Swaps in a nanobody against a Nitrospina carrier domain-containing protein

The starting design was a 125-residue nanobody that sat, mainly through its CDR3 loop, against a carrier domain-containing protein from Nitrospina sp., possibly a single domain of it. All structures and effects on binding described here were predicted by computation, not measured. Numbering is sequential along each chain and follows no antibody scheme.

Target sequence: MSNVEIDREKIVSELIHFFQTEFPNPGIELTRTSDLPSLFLIDSLRVLTTVIHLEQQFGISLVESDINADIFQNIESLTNFVLTKLSTT

Starting design: QVQLVESGGGSVQAGGSLRLSCAASGKISLIGTVGWFRQAPGKEREGVAALDTEDGSTYYADSVKGRFTVSLDNAKNTVYLQMNSLKPEDTALYYCAAKRKYIRGWTNPEAYKYWGQGTQVTVSA

Predicted complex (target, then binder):
Amino acid sequence: MSNVEIDREKIVSELIHFFQTEFPNPGIELTRTSDLPSLFLIDSLRVLTTVIHLEQQFGISLVESDINADIFQNIESLTNFVLTKLSTT
Amino acid sequence: QVQLVESGGGSVQAGGSLRLSCAASGKISLIGTVGWFRQAPGKEREGVAALDTEDGSTYYADSVKGRFTVSLDNAKNTVYLQMNSLKPEDTALYYCAAKRKYIRGWTNPEAYKYWGQGTQVTVSA
Repeated sequence: MSNVEIDREKIVSELIHFFQTEFPNPGIELTRTSDLPSLFLIDSLRVLTTVIHLEQQFGISLVESDINADIFQNIESLTNFVLTKLSTT
Repeated sequence: QVQLVESGGGSVQAGGSLRLSCAASGKISLIGTVGWFRQAPGKEREGVAALDTEDGSTYYADSVKGRFTVSLDNAKNTVYLQMNSLKPEDTALYYCAAKRKYIRGWTNPEAYKYWGQGTQVTVSA
């Protein structure tokens, strides 16, 4: 598949909505660069919940090596990861 | 992950009507758009109509506006193409296709990952 345009902004919006609704953190404005590990992904259960959401919502598969601090750092890094997975399948 | 099955094709005289059905199964929550495409002998596959499954928006090629209507029955996971006032130039193999969420546009066949087998529509003068 060569000439397909992925809507990056819809992915960003979905991810922001997910974190705001699944892991409410009143008083924090979630932006693309907000630090997810310190603000939202504070334990392994939340990381697992996020992995399941990514797989179900975007129809992608994660392997263990995908679950790392660089990818889960912020909305921007997660969006780039989702884009990459969608582009290669 | 998603299977699409068309039905309802056949032969009809000019001025007649047909309704095509596209039944979807599998992981249908991944689908953002269902599109109808057609291909006549010697021609390239072209977009006919599409429906956005999230907000219900519909889109039509200029050649079919006012004659064709696309609709969704959520209870049956089925998209219909109602084709009225049929013309000989509507003769083609009609395909139902599904595009995943987060993919832009409705007309580009390359954007659609899942395709049905096609159903023949033949319109006699």

The backbones of binder Y102 and R104 hydrogen-bonded to those of target D7 and E5, respectively. The Y102 side chain lay against target K10, I11 and F58 and hydrogen-bonded to Q57, while R104 rested on target E5 and D7, forming a salt bridge with D7. Binder R100 bonded to the backbone of target F58 and G59, and binder N108 to that of target N3. Binder I103 covered target V4, and L30, in CDR1, touched target G59. Each round began from the best design so far, the parent sequence.

Round 1 swapped Y to V at position 102, R to N at position 104 and E to T at position 110, and was predicted to be harmful. The variant could not be placed reliably. It lacked both the ring against target I11 and F58 and the charge beside target D7, and either loss may have mattered.

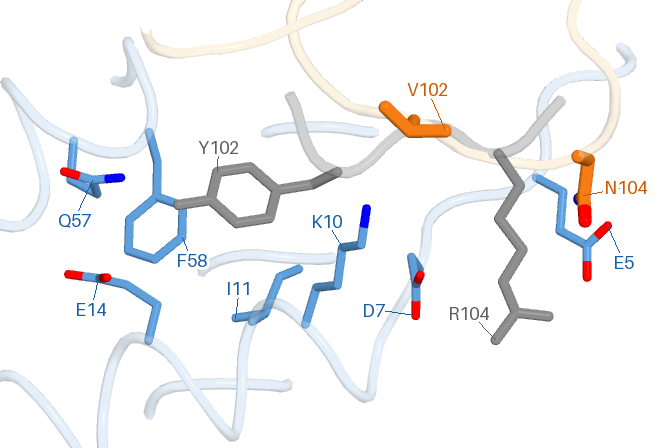
Y to V at position 102 and R to N at position 104, laid onto the parent pose, with old side chains gray, new ones orange and target residues, including D7, I11 and F58, blue. Here and below, any dashes link polar atoms that lie close in one sampled model; the text counts only contacts that most of the models share.

Round 2 changed R to S at position 100, R to G at position 104 and Y to N at position 112. The set was predicted to be damaging, and no dependable pose emerged. Glycine could not keep the salt bridge to target D7 and may also have loosened the loop.

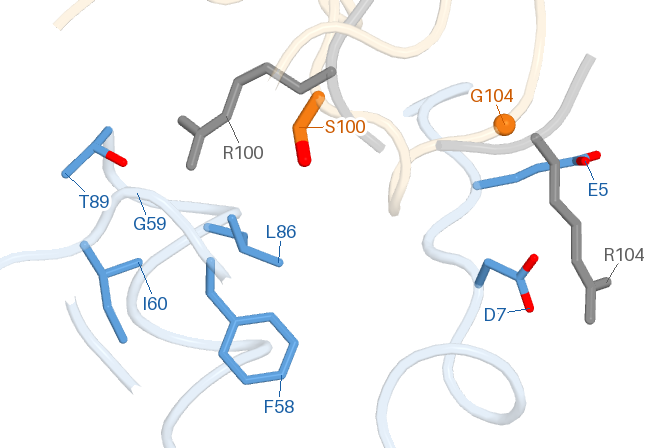
R to G at position 104 and R to S at position 100, with target E5, D7, F58 and G59.

In round 3, R to Y at position 100, Y to E at position 102 and R to I at position 104 were predicted to be harmful. Placement was uncertain, but trading positive charge for negative plausibly suited the acidic target E5 and D7 poorly.

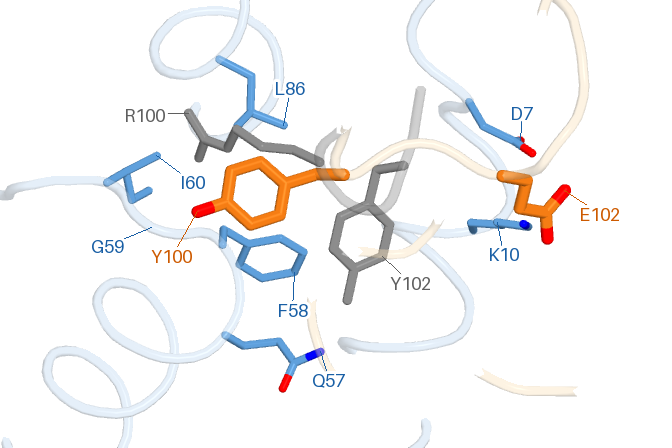
Y to E at position 102 and R to Y at position 100, overlaid on the parent pose near target K10 and F58.

Round 4 combined R to Y at position 100, I to R at position 103 and N to G at position 108, and was predicted to be damaging. The complex was poorly defined even with binder Y102 and R104 intact. A charged replacement for the isoleucine on nonpolar target V4 was one possible cause.

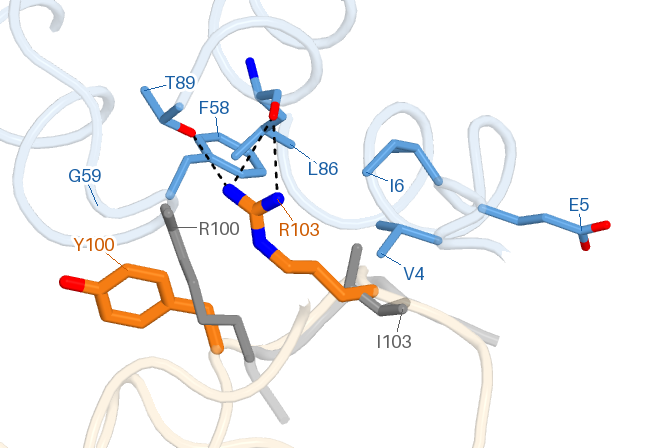
I to R at position 103 and R to Y at position 100, with target V4, F58 and G59.

Round 5 brought R to T at position 100, Y to V at position 102 and A to F at position 111. These swaps were predicted to be harmful and left the pose in doubt. Valine, though hydrophobic, was probably too short to cover target K10, I11 and F58 as tyrosine had.

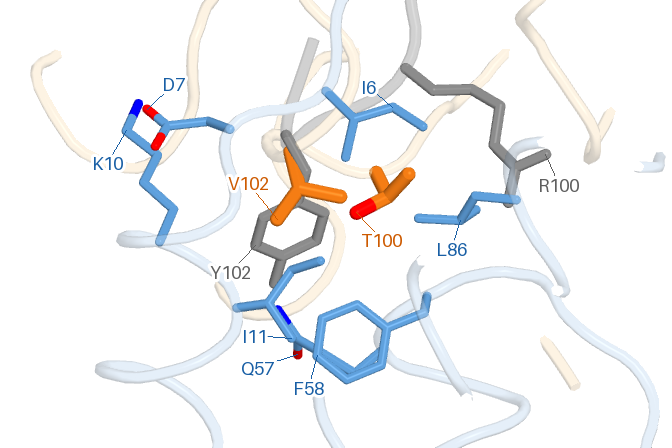
Y to V at position 102 and R to T at position 100, with target K10, I11 and F58.

Y to D at position 102, N to R at position 108 and E to N at position 110 made up round 6, which was predicted to be damaging. No trustworthy contacts could be read. In the old pose, aspartate would have brought a charge to nonpolar target I11 and F58, usually a costly arrangement.

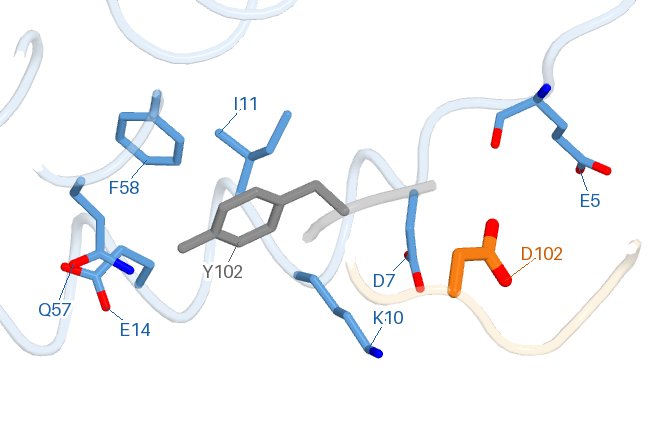
Y to D at position 102, laid onto the parent pose beside target D7, I11 and F58.

Round 7 tried R to Y at position 100, Y to N at position 102 and R to K at position 104. The combination was predicted to be harmful, with no settled placement. Lysine preserved the charge, so the lost ring at 102 or the new ring at 100 seemed likelier causes.

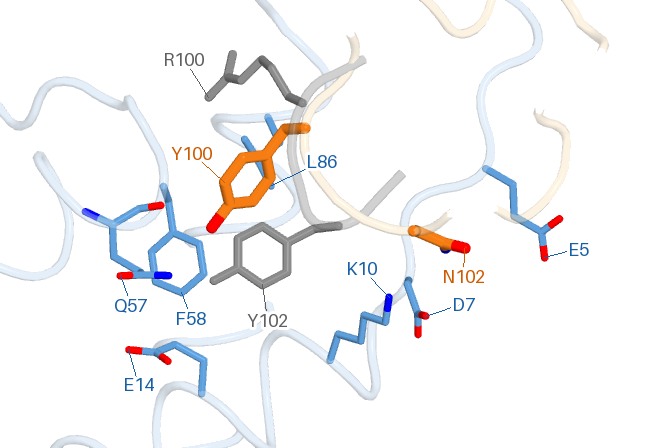
Y to N at position 102 and R to Y at position 100, overlaid on the parent pose with target K10, Q57 and F58.

In round 8, L to E at position 30, I to T at position 103 and A to L at position 111 were predicted to be damaging. The pose was unreliable. Threonine would have offered target V4 less nonpolar surface, and glutamate may have been a poor substitute for the leucine against target G59.

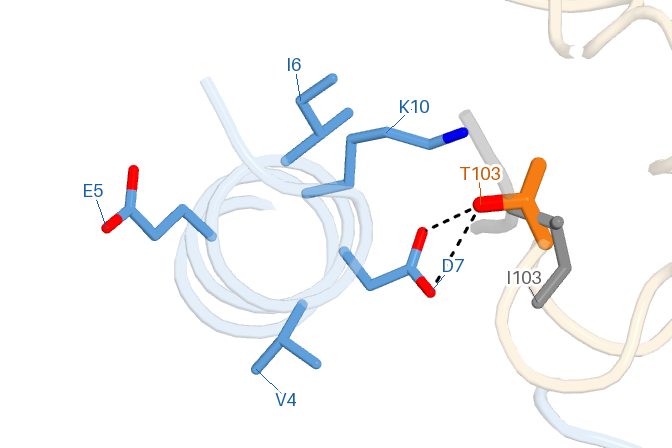
I to T at position 103, with target V4, E5 and I6.

Round 9 swapped I to T at position 103, R to H at position 104 and Y to Q at position 112, and was predicted to be harmful. No clear binding mode appeared. Histidine, shorter than arginine and mostly neutral, was unlikely to sustain the salt bridge to target D7.

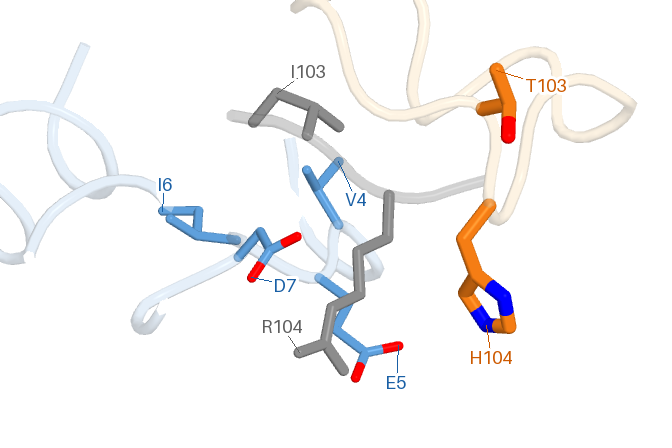
R to H at position 104 and I to T at position 103, laid onto the parent pose along target V4 to D7.

For round 10, the swaps were I to L at position 103, R to H at position 104 and Y to N at position 112. They were predicted to be damaging, and placement was again doubtful. Keeping position 103 hydrophobic was not enough in a set that removed the charge at 104.

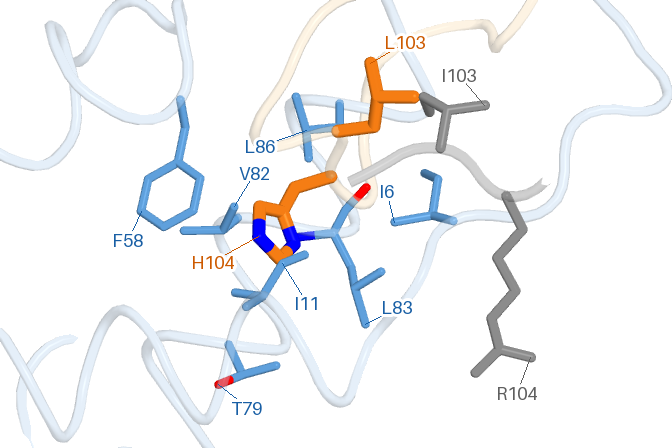
R to H at position 104 and I to L at position 103, with target I6, I11, F58 and L86.

Round 11, with I to H at position 103, N to L at position 108 and Y to F at position 112, was predicted to be harmful. It gave no firm pose. Histidine may have been too polar for target V4, and leucine had no side-chain amide to offer the backbone of target N3.

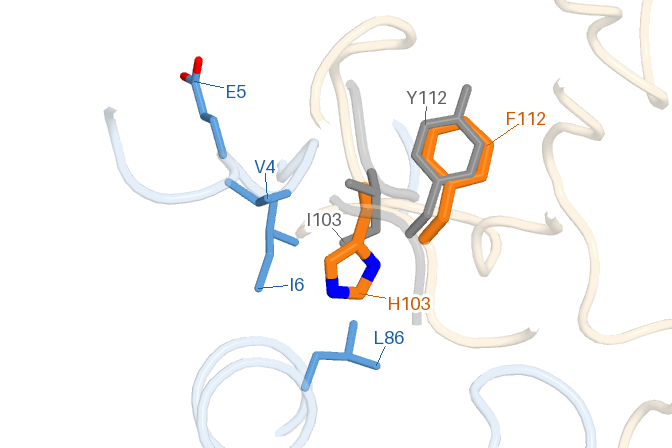
I to H at position 103 and Y to F at position 112, with target V4, I6 and L86.

Round 12 changed Y to H at position 102, E to G at position 110 and Y to F at position 112. This was predicted to be damaging, and the complex was uncertain. Binder E110 had only grazed the target and Y112 had made no lasting contact, which pointed tentatively to the smaller, more polar ring at 102.

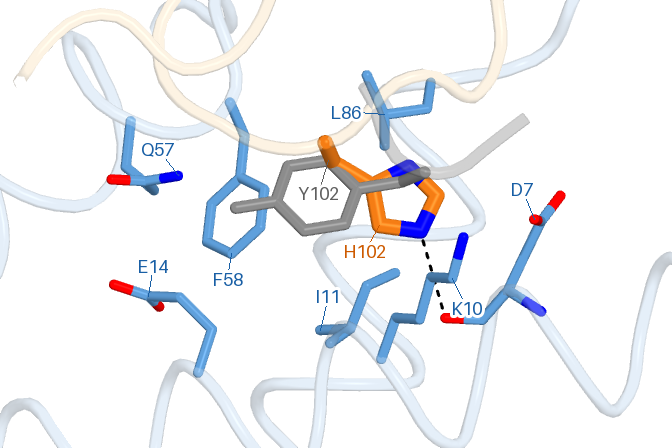
Y to H at position 102, with target K10, I11 and F58.

Round 13 introduced K to H at position 27, R to N at position 100 and R to K at position 104. Together they were predicted to be strongly advantageous. Binder K27 had lacked a steady partner, whereas H27 lay against target Q56 and hydrogen-bonded to its backbone. Binder N100 kept the bond to the backbone of target F58 but lost that to G59. Binder K104 retained the backbone pairing and packing, while its salt bridge moved from target D7 to E5.

Elsewhere, binder L30 reached target F58, binder K101 gained a backbone hydrogen bond to target K10, and binder Y102 settled against target Q57. A new CDR1 foothold and a closer fit may explain the gain, though no swap was tested alone. This variant became the parent sequence.

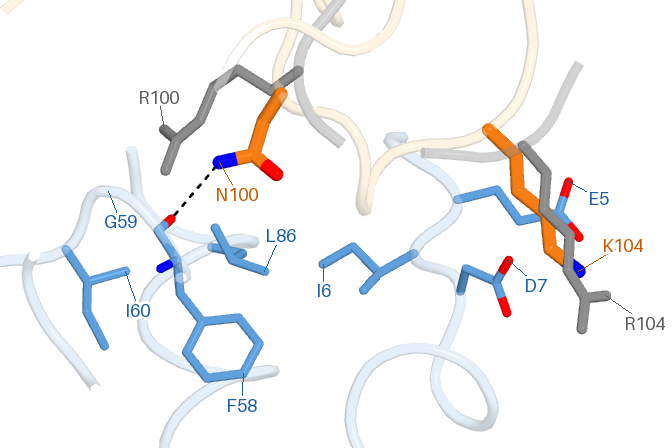
R to K at position 104 and R to N at position 100, with target E5, D7, F58 and G59.

In round 14, L to P at position 30, T to V at position 53 and E to Q at position 110 were predicted to be helpful, and all were carried forward. The contacts did not explain why. Binder P30 kept target G59 but lost F58, binder V53 had no stable contact, and binder Q110 only brushed target N3 and V4. Proline may have stiffened CDR1.

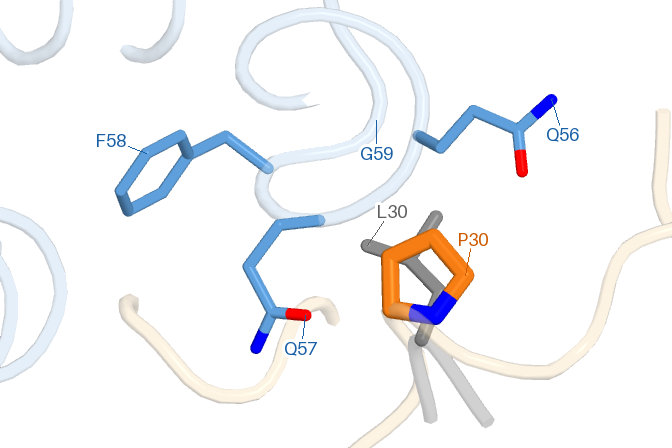
L to P at position 30, with target Q56 to G59.

Round 15 swapped E to Y at position 54, Y to M at position 102 and A to W at position 111, and was predicted to be severely damaging. Binder E54, in CDR2, had formed a salt bridge with target K10, which tyrosine could not replace. Binder M102 kept the backbone bond and reached target E14 and L86 but left Q57. Binder W111 bonded to the backbone of target N3 as binder N108 lost that bond. The missing salt bridge or the loss of a rigid ring at 102 may have outweighed the new contacts. The parent sequence stayed.

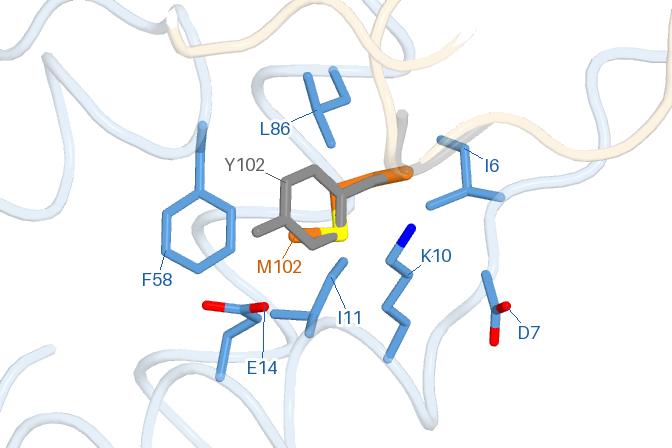
Y to M at position 102, with target K10, I11, E14, F58 and L86.

Round 16 combined S to A at position 29, Y to P at position 102 and N to D at position 108. The set was predicted to be very harmful, yielded no credible pose and was dropped. Proline lacked both an aromatic ring and a backbone NH, which probably disturbed the packing and the pairing with target D7. An aspartate side chain could not donate a hydrogen bond to the backbone of target N3.

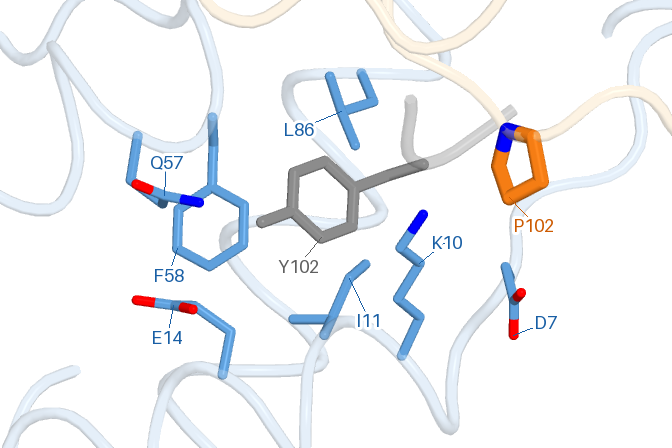
Y to P at position 102, overlaid on the parent pose with target D7, K10, I11 and F58.

K to R at position 101, K to R at position 104 and Q to G at position 110, in round 17, were predicted to be tolerated, with essentially no net change. Binder R101 kept the backbone bond to target K10, and binder R104 formed salt bridges with both target E5 and D7. Either basic residue therefore seemed to serve at 104. The parent sequence was retained.

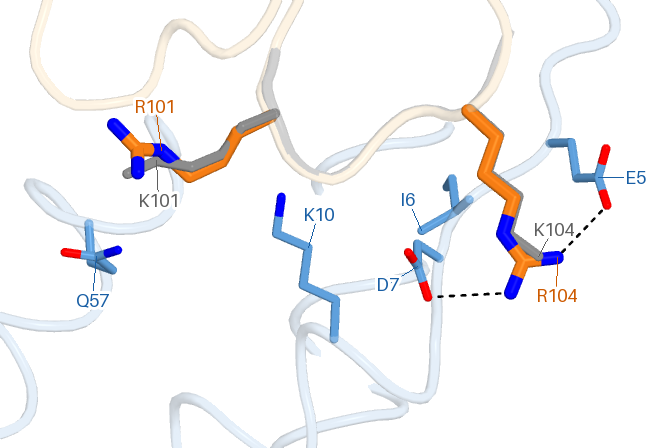
K to R at positions 104 and 101, with target E5, D7, K10 and Q57.

Round 18 changed D to N at position 52, K to R at position 101 and Y to F at position 102. These swaps were predicted to be advantageous and were kept. Binder F102 gave up target Q57 but held the backbone bond to D7 and extended its packing from K10, I11 and F58 to E14 and L86. Binder R101 gained a salt bridge with target E14 and a bond to the backbone of Q57, while binder N52 made no steady contact. Binder P30 regained target F58, and binder N100 met target L86. Like charges also drew close, binder R101 to target K10 and binder E54 to target E14.

Methionine at 102 had touched the same residues in a losing set, and R101 had appeared before without a gain. The phenyl ring and the arginine may thus have worked together, although an indirect effect of position 52 could not be excluded.

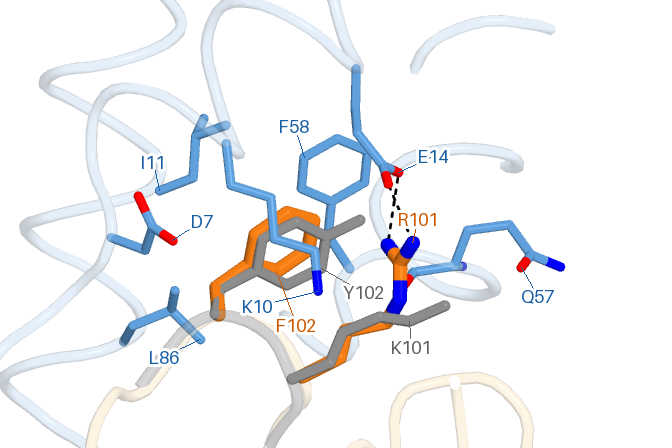
Y to F at position 102 and K to R at position 101, with target K10, I11, E14, F58 and L86.

The round 18 variant was the best overall, with a confidently modelled interface and predicted binding far better than at the start. It carried H27, P30, N52, V53, N100, R101, F102, K104 and Q110.

Final design: QVQLVESGGGSVQAGGSLRLSCAASGHISPIGTVGWFRQAPGKEREGVAALNVEDGSTYYADSVKGRFTVSLDNAKNTVYLQMNSLKPEDTALYYCAAKNRFIKGWTNPQAYKYWGQGTQVTVSA

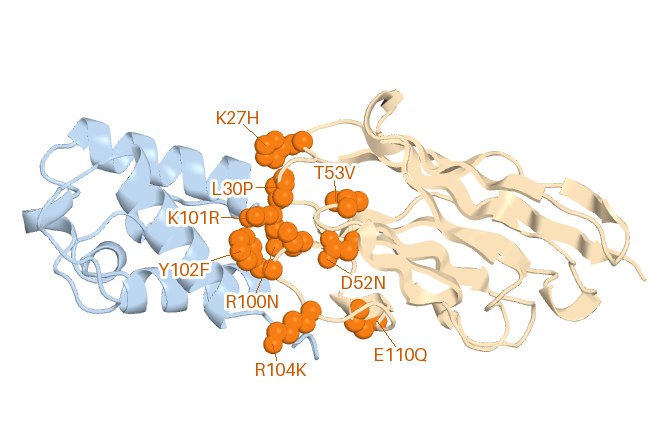
The whole final complex, with the target pale blue, the binder pale orange and side chains that differ from the start as orange spheres.

Against this target, the predictions favored a CDR3 that paired its backbone with target E5 and D7 and set phenylalanine or tyrosine at position 102 against target K10, I11 and F58. They favored lysine or arginine at 104 beside target E5 and D7, isoleucine at 103 on target V4, and asparagines at 100 and 108 to bond to the target backbone. Support came from binder H27 on target Q56, binder P30 on target F58 and G59, and the pairing of binder E54 with target K10 and binder R101 with target E14. Because swaps always came in groups, these preferences remained inferences. On that evidence, the predictions favored avoiding small, polar or flexible replacements for the ring at 102, loss of the positive charge at 104, and changes to binder E54, I103 or N108.